# Substitutions in a minibinder against a Bosea TIGR02301 family protein

The target is a TIGR02301 family protein from Bosea.

Target sequence: MRLAIVIAFALASPALAQTQTQQNVMTHIARVVALSNKCAALKPNNMILGILMRQHGINLERQPYSDFVVGKGGEYAREIAPLDTAAACAMGRKLYGKAGEKVPDLLRD

Starting binder sequence: MTEKERRKAIAKLAIRFASAFQNGDFEEEFEKFEEEGSDDEDLIALANRFHELADKGDREKIMKLKIEAFSFMLNQ

Predicted starting complex, target first:
């Protein structure tokens, strides 16, 4: 039991080594996509998002990145589900629009 | 203003100017910044640096600064 725990800890550390930066980037991607789904007027800035994913070694077609983004996306979609379209568009512009408070220019009209 | 707030303001302005340059709107966006009347010396210095880079047409440096600013904002 103790030997198996030690081996699992050592193996899990390399296999679970998503960086905090990668998690932050993927969280913003998930939020941007969720807001875009509720607000058709707002489109993700796919070129910048693609550059950032490449820079930080994120491949959304592979584990663990795909599971992380899907999980964060579902979580955020539930949080914004009560918003109507107008409120979702206003939130998307506020957080990620041209002068976005979280990250500017990740959502475009 | 905290150091974190100052760095965020700098990064936001860098993204603003870099995006304007890439869209062909840098001169218009620079004029808007001047009309806003900022007295923040760091923001004024950044605006002047972008004006110099835009005048030179240094697309590589402007893109590098844009990506650095995005990376900073994404780590907040």
């Amino acid at each position: 039991m103790r030997l198996a725990i030690v081996i699992a800890f050592a193996l899990a550390s390399p296999a679970l080594a998503q960086t905090q930066t990668q998690q932050n980037v993927m969280t913003h991607i998930a939020r941007v996509v969720a807001l875009s789904n509720k607000c058709a007027a707002l489109k993700p800035n796919n070129m910048i998002l693609g550059i950032l994913m490449r820079q930080h070694g994120i491949n959304l077609e592979r584990q663990p990145y795909s599971d992380f983004v899907v999980g964060k996306g579902g979580e955020y979609a539930r949080e914004i589900a009560p918003l109507d379209t107008a409120a979702a568009c206003a939130m998307g512009r506020k957080l990620y629009g041209k002068a976005g408070e979280k990250v500017p220019d990740l959502l475009r009209d | 203003m905290t150091e974190k707030e100052r760095r965020k303001a700098i990064a936001k302005l860098a993204i603003r100017f870099a995006s304007a340059f890439q869209n062909g709107d840098f001169e218009e966006e620079f004029e808007k910044f001047e009309e806003e009347g900022s007295d923040d010396e760091d923001l004024i210095a950044l605006a002047n640096r972008f004006h110099e880079l835009a005048d030179k047409g240094d697309r590589e440096k402007i893109m590098k600064l844009k990506i650095e600013a995005f990376s900073f904002m994404l780590n907040q």

None of these binders has been made or assayed, and all structures and binding effects are predictions.

## Round 1: K66->L

K66->L appears detrimental to predicted binding. It replaces a charged side chain in the binder's helix 4 with a hydrophobic one. Neither version docks reliably, so contacts cannot explain the decline, and the starting design remains the baseline.

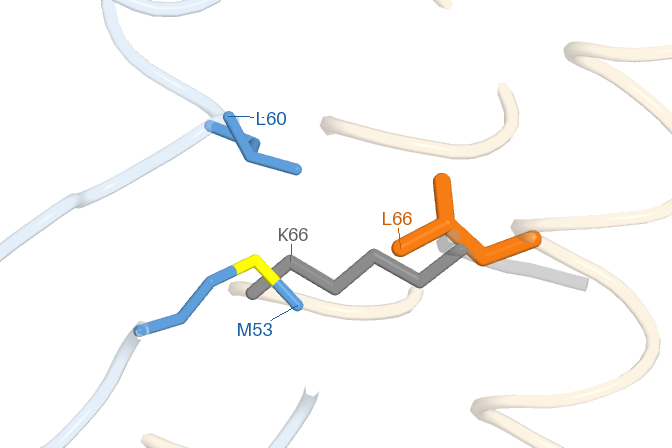
K66->L near target M53 and L60, with the old binder overlaid on the new pose; the old side chain is gray, the new one orange and target residues blue. Here and below, any dashes link polar atoms that lie close in one sampled model; a bond that most other predictions lack is treated as absent in the text.

## Round 2: K12->E + E29->R + F70->I

The K12->E + E29->R + F70->I form is predicted to grip the target less tightly. It reverses charges in helices 1 and 2 and removes an aromatic ring from helix 4. Docking stays uncertain, no single substitution can be blamed, and all three are dropped.

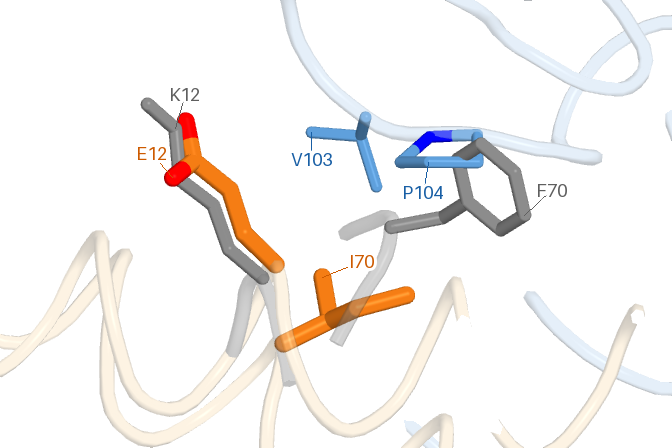
F70->I and K12->E with target V103 and P104, the old binder overlaid on the new pose.

## Round 3: S19->R + N23->D + M73->L

From what the model says, S19->R + N23->D + M73->L likely enhances binding. A well-defined complex now emerges. In helix 1, R19 lies against target K98 and forms a salt bridge with target D105, although the positive target R108 is nearby. Binder D23 only grazes R108, while L73 in helix 4 rests on target V103.

Charge pairing and hydrophobic packing may both help, but their shares cannot be separated. All three substitutions enter the baseline.

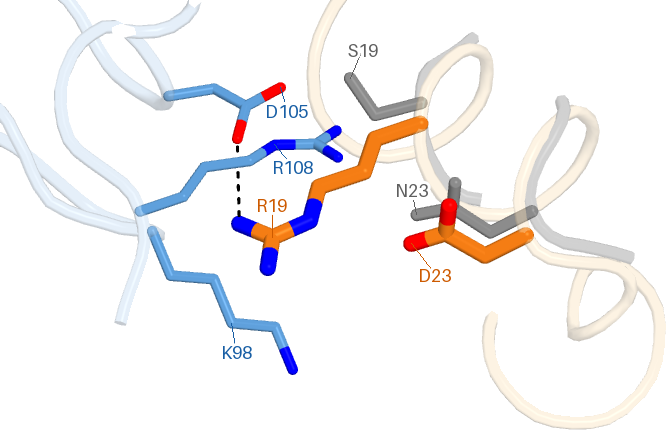
S19->R and N23->D with target K98, D105 and R108.

## Round 4: R19->S + K66->Q + S71->I

R19->S + K66->Q + S71->I appears strongly detrimental to predicted binding, and the binder no longer docks reliably. In the baseline, R19 pairs with target D105, K66 lies against target I48, and S71 hydrogen-bonds to target Q55. Serine cannot make that salt bridge, nor isoleucine that hydrogen bond, but the cause is not isolated. The set is discarded.

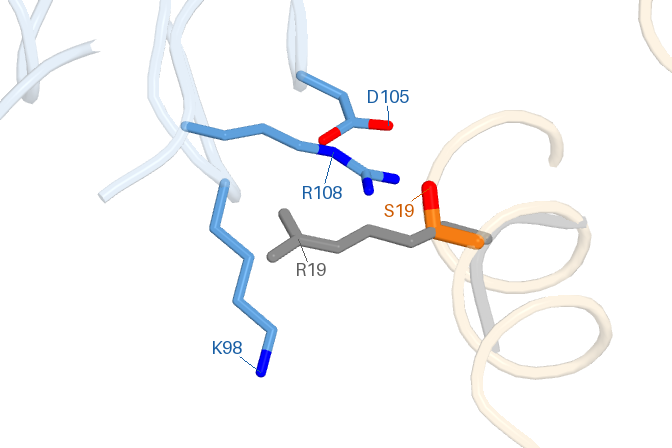
R19->S with target K98, D105 and R108, the variant overlaid on the baseline pose.

## Round 5: L74->M

The L74->M form is predicted to grip the target much more tightly. L74 in helix 4 contacts target V25, H28, L52 and V103; methionine keeps these and also reaches L106. Its longer, flexible side chain probably fills this largely hydrophobic pocket better.

Nearby, binder S71 switches its hydrogen bond from target Q55 to H56, and binder N75 gains one to target N24. M74 joins the baseline.

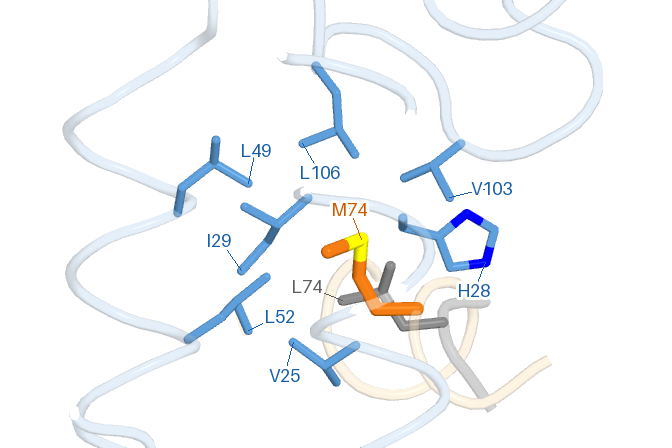
L74->M among target V25, H28, L52, V103 and L106.

## Round 6: Q76->E

According to the model, Q76->E likely diminishes binding. Both residues, at the binder's C-terminal end, merely brush target N24 and H28. The substitution adds negative charge, but the contacts do not explain the loss. Q76 stays.

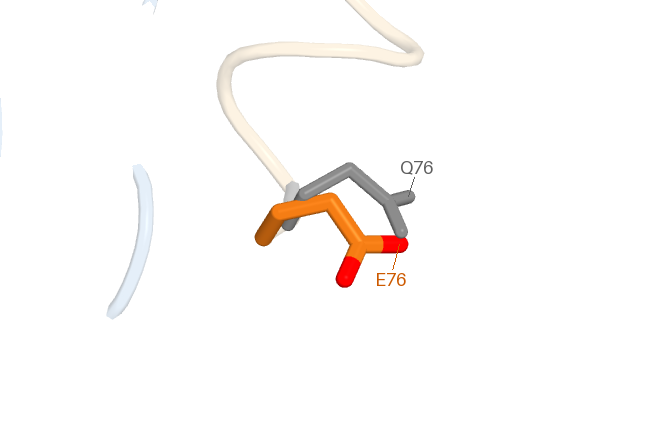
Q76->E, with no target residue near enough to be drawn.

## Round 7: R19->H + F70->N + L73->M

R19->H + F70->N + L73->M appears highly detrimental to predicted binding, leaving no dependable docking arrangement. The substitutions disturb R19's salt bridge with target D105, F70's packing against target I48, L52, V103 and L106, and L73's contact with V103. The shorter, mostly neutral histidine and the small, polar asparagine are both plausible causes. None of the three is kept.

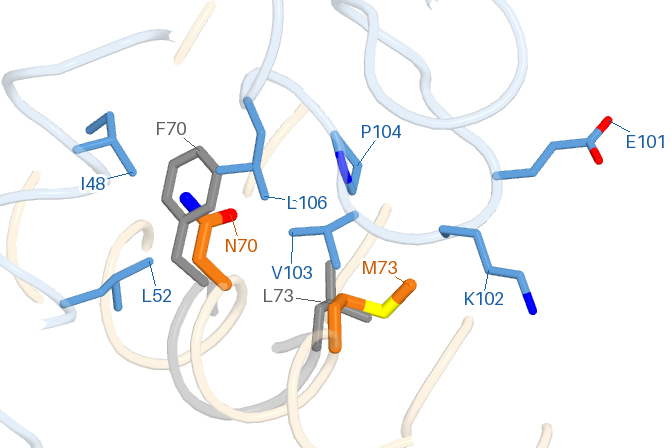
F70->N and L73->M with target I48, L52, V103, P104 and L106.

## Round 8: F70->W

The F70->W form is expected to grip the target far less tightly, and its placement becomes uncertain. Phenylalanine sits among target I48, L52, V103 and L106, where tryptophan's fused rings may be too bulky. The baseline retains F70.

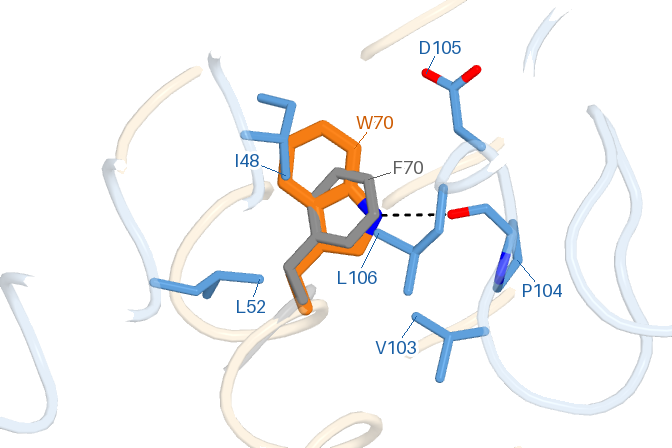
F70->W among target I48, L52, V103 and L106.

## Round 9: K66->Y

From what the model says, K66->Y likely enhances binding. Lysine packs against target I48 but brings its positive charge close to target R108. Tyrosine preserves the packing, removes that charge and hydrogen-bonds to target N45, D105 and R108. A ring bearing a hydroxyl seems well suited to this boundary between hydrophobic and polar surface.

Binder R19 and Q22 also gain contacts with R108, the latter a hydrogen bond. Against this, R19 nears the like charge of target K98, F70 loses target L52, and S71 loses its bond to target H56. Y66 enters the baseline.

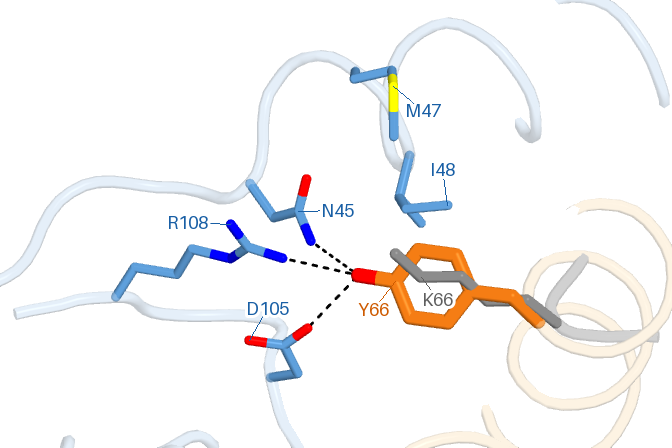
K66->Y with target N45, I48, D105 and R108.

## Round 10: F70->H

F70->H appears largely inconsequential for predicted binding. Histidine keeps contact with target I48 and L106, trades V103 and D105 for L52, and hydrogen-bonds to the backbone of target P104. Binder I67 also reaches I48, and S71 regains its bond to target H56. These gains may offset the smaller, more polar ring. With no clear advantage, F70 stays.

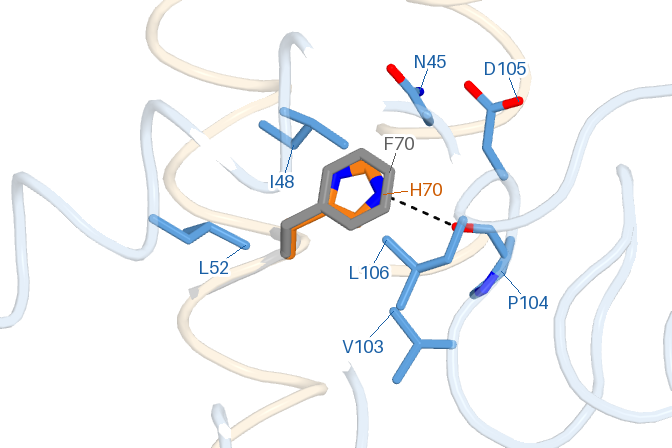
F70->H with target I48, L52, P104 and L106.

## Round 11: F70->N

The F70->N form, this time with no accompanying substitutions, is predicted to grip the target less tightly. Asparagine touches only target I48, giving up V103, D105 and L106, and probably leaves the site underfilled. Binder I67 and S71 make the same gains as with histidine, but R19's packing and Y66's hydrogen bond with target R108 disappear. The baseline is unchanged.

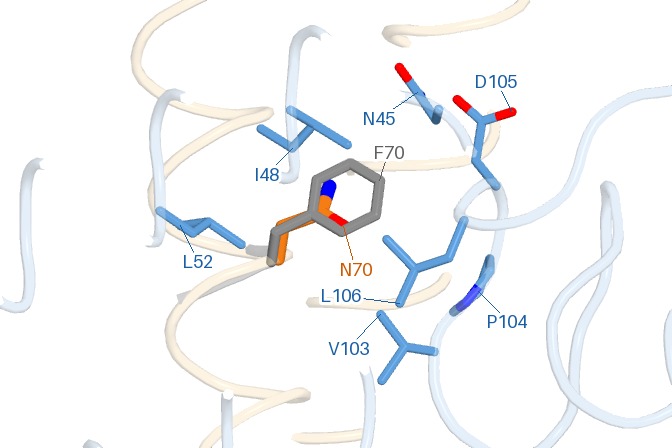
F70->N with target I48, V103, D105 and L106.

## Round 12: K12->M

By the model's account, K12->M likely has little effect on binding. Methionine in helix 1 preserves lysine's packing against target P104 but loses its hydrogen bond to the backbone of target E101. That bond therefore seems to contribute little. K12 is retained.

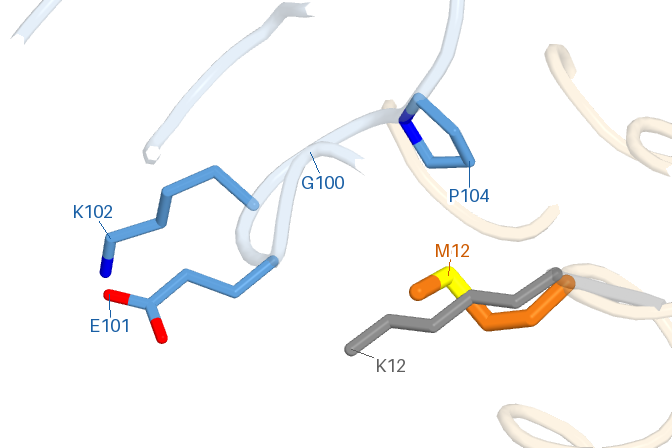
K12->M beside target E101 and P104.

## Round 13: Y66->W

Y66->W appears severely detrimental to predicted binding. Tryptophan lies against target M47 and I48 but makes none of tyrosine's hydrogen bonds to N45, D105 and R108. Binder R19 and Q22 also lose their contacts with R108. The hydroxyl's polar network evidently matters more than extra aromatic surface, and Y66 stays.

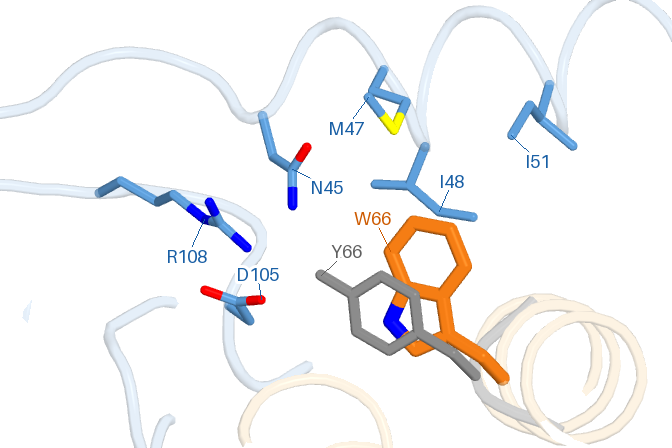
Y66->W with target N45, M47, I48, D105 and R108.

## Round 14: M74->R

The M74->R form is predicted to grip the target far less tightly and has no reliable docking position. Keeping methionine's place would bury a positive charge among target V25, H28, L52, V103 and L106, with no acidic partner in that group. This probably accounts for the loss, and the substitution is rejected.

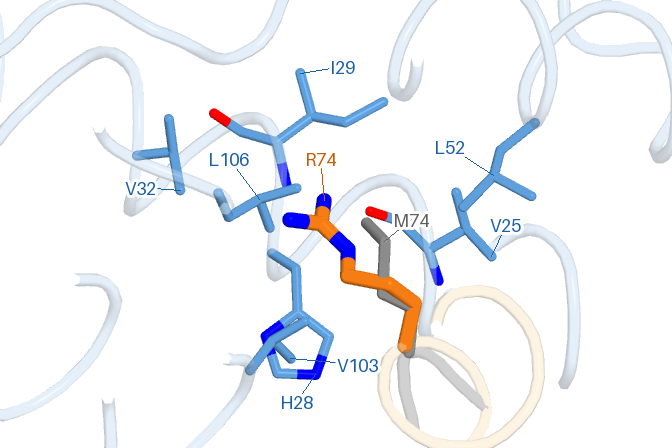
M74->R among target V25, H28, L52, V103 and L106, the variant overlaid on the baseline pose.

## Round 15: F70->Y

From what the model says, F70->Y likely diminishes binding. Tyrosine contacts target I48, L52, V103 and L106 and, like histidine, hydrogen-bonds to the P104 backbone. However, binder R19 and Q22 lose contact with target R108, and binder M63 with target M47. The added hydroxyl may make the residue too long, displacing its neighbors. F70 remains.

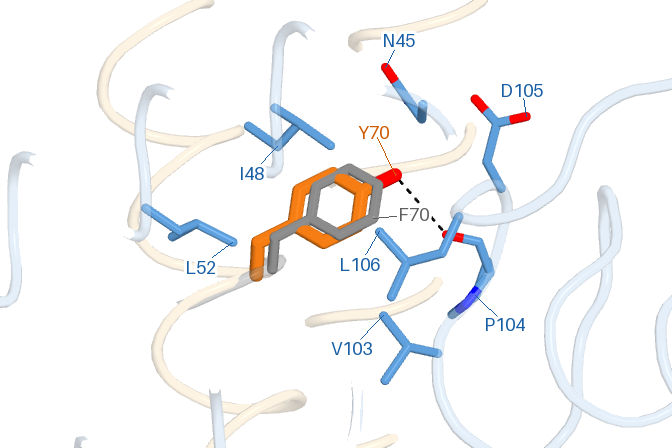
F70->Y with target I48, L52, V103, P104 and L106.

## Round 16: M74->A

M74->A appears detrimental to predicted binding. Alanine only skims target N24, V25, H28, L52 and V103, and no longer reaches L106. A new hydrogen bond from binder S71 to target Q55 does not compensate. An underfilled pocket seems less costly than a charged occupant, but M74 is kept.

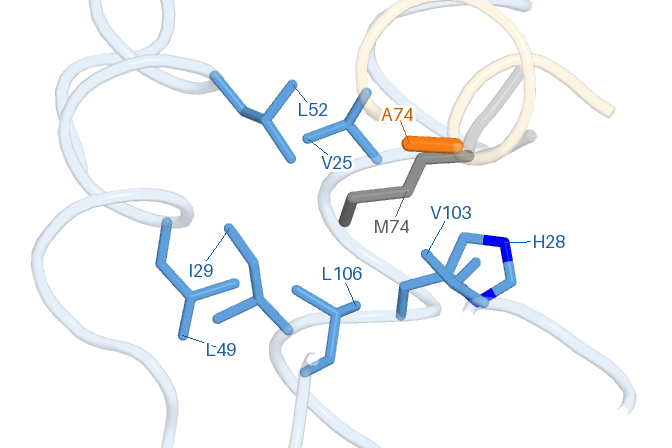
M74->A among target V25, H28, L52, V103 and L106.

## Round 17: I67->P

The I67->P form is expected to grip the target much less tightly. Both residues touch target I51, so that contact does not explain the drop. Proline lacks a backbone amide hydrogen and probably distorts helix 4 next to Y66. Binder F70 and S71 gain contacts with target L52 and H56, respectively, while R19 and Q22 lose theirs with target R108. I67 stays.

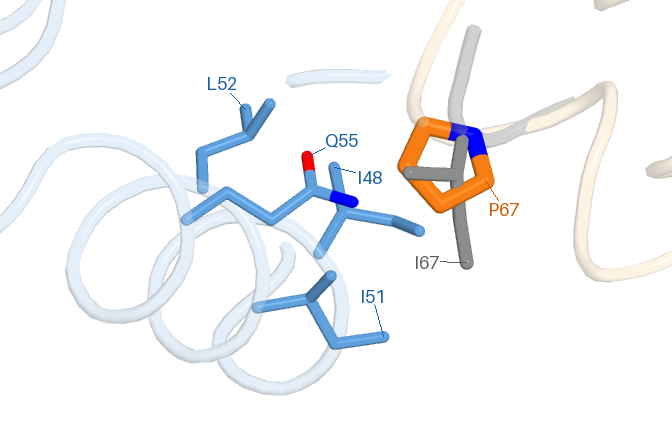
I67->P with target I48, I51, L52 and Q55.

## Round 18: I15->V

In the model, I15->V likely leaves binding about the same. Either branched side chain in helix 1 rests on target P104, so the extra carbon seems dispensable. Binder L73 gains contact with P104, and M74 with target L49, without a clear benefit. The baseline keeps I15.

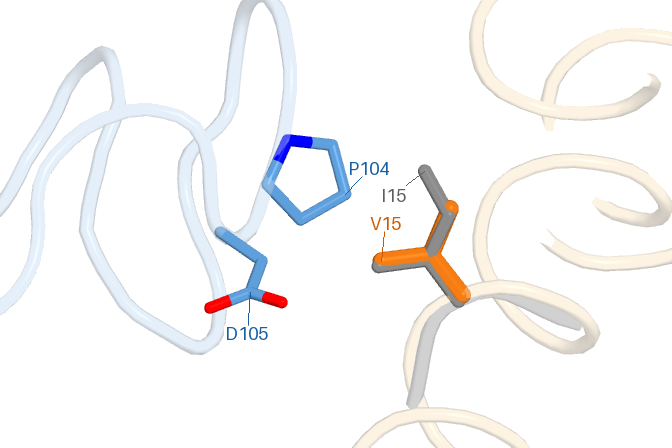
I15->V beside target P104 and D105.

## The final design and what the target favors

The best design is the round 9 baseline, carrying S19->R + N23->D + K66->Y + M73->L + L74->M. It is predicted to bind far better than the starting design, through a confidently modelled interface.

Final binder sequence: MTEKERRKAIAKLAIRFARAFQDGDFEEEFEKFEEEGSDDEDLIALANRFHELADKGDREKIMKLYIEAFSFLMNQ

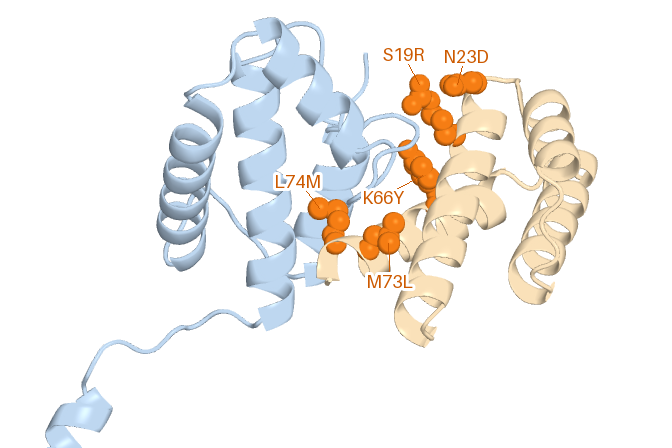
The final complex, with the target pale blue, the binder pale orange and the side chains that differ from the start shown as orange spheres.

The predictions favor a hydrophobic core on binder helix 4, bordered by polar contacts. Position 74 needs a long, uncharged side chain for the pocket of target V25, H28, L52, V103 and L106, and methionine is the best of those tried. Position 70 suits a single modest ring, phenylalanine or histidine, near target I48 and L106. Position 66 favors tyrosine, which packs against I48 while hydrogen-bonding to target N45, D105 and R108.

Binder R19 supplies a salt bridge to target D105, and L73 covers target V103, although neither is varied alone. Binder M63 and I67 extend the packing to target M47 and I51, while Q22 and N75 add hydrogen bonds at the edges. Positions 12 and 15, against target P104, tolerate methionine and valine, respectively.

The predictions argue most strongly against arginine at 74, tryptophan at 66 or 70, and proline at 67. Alanine at 74, asparagine or tyrosine at 70, and glutamate at 76 carry smaller predicted costs.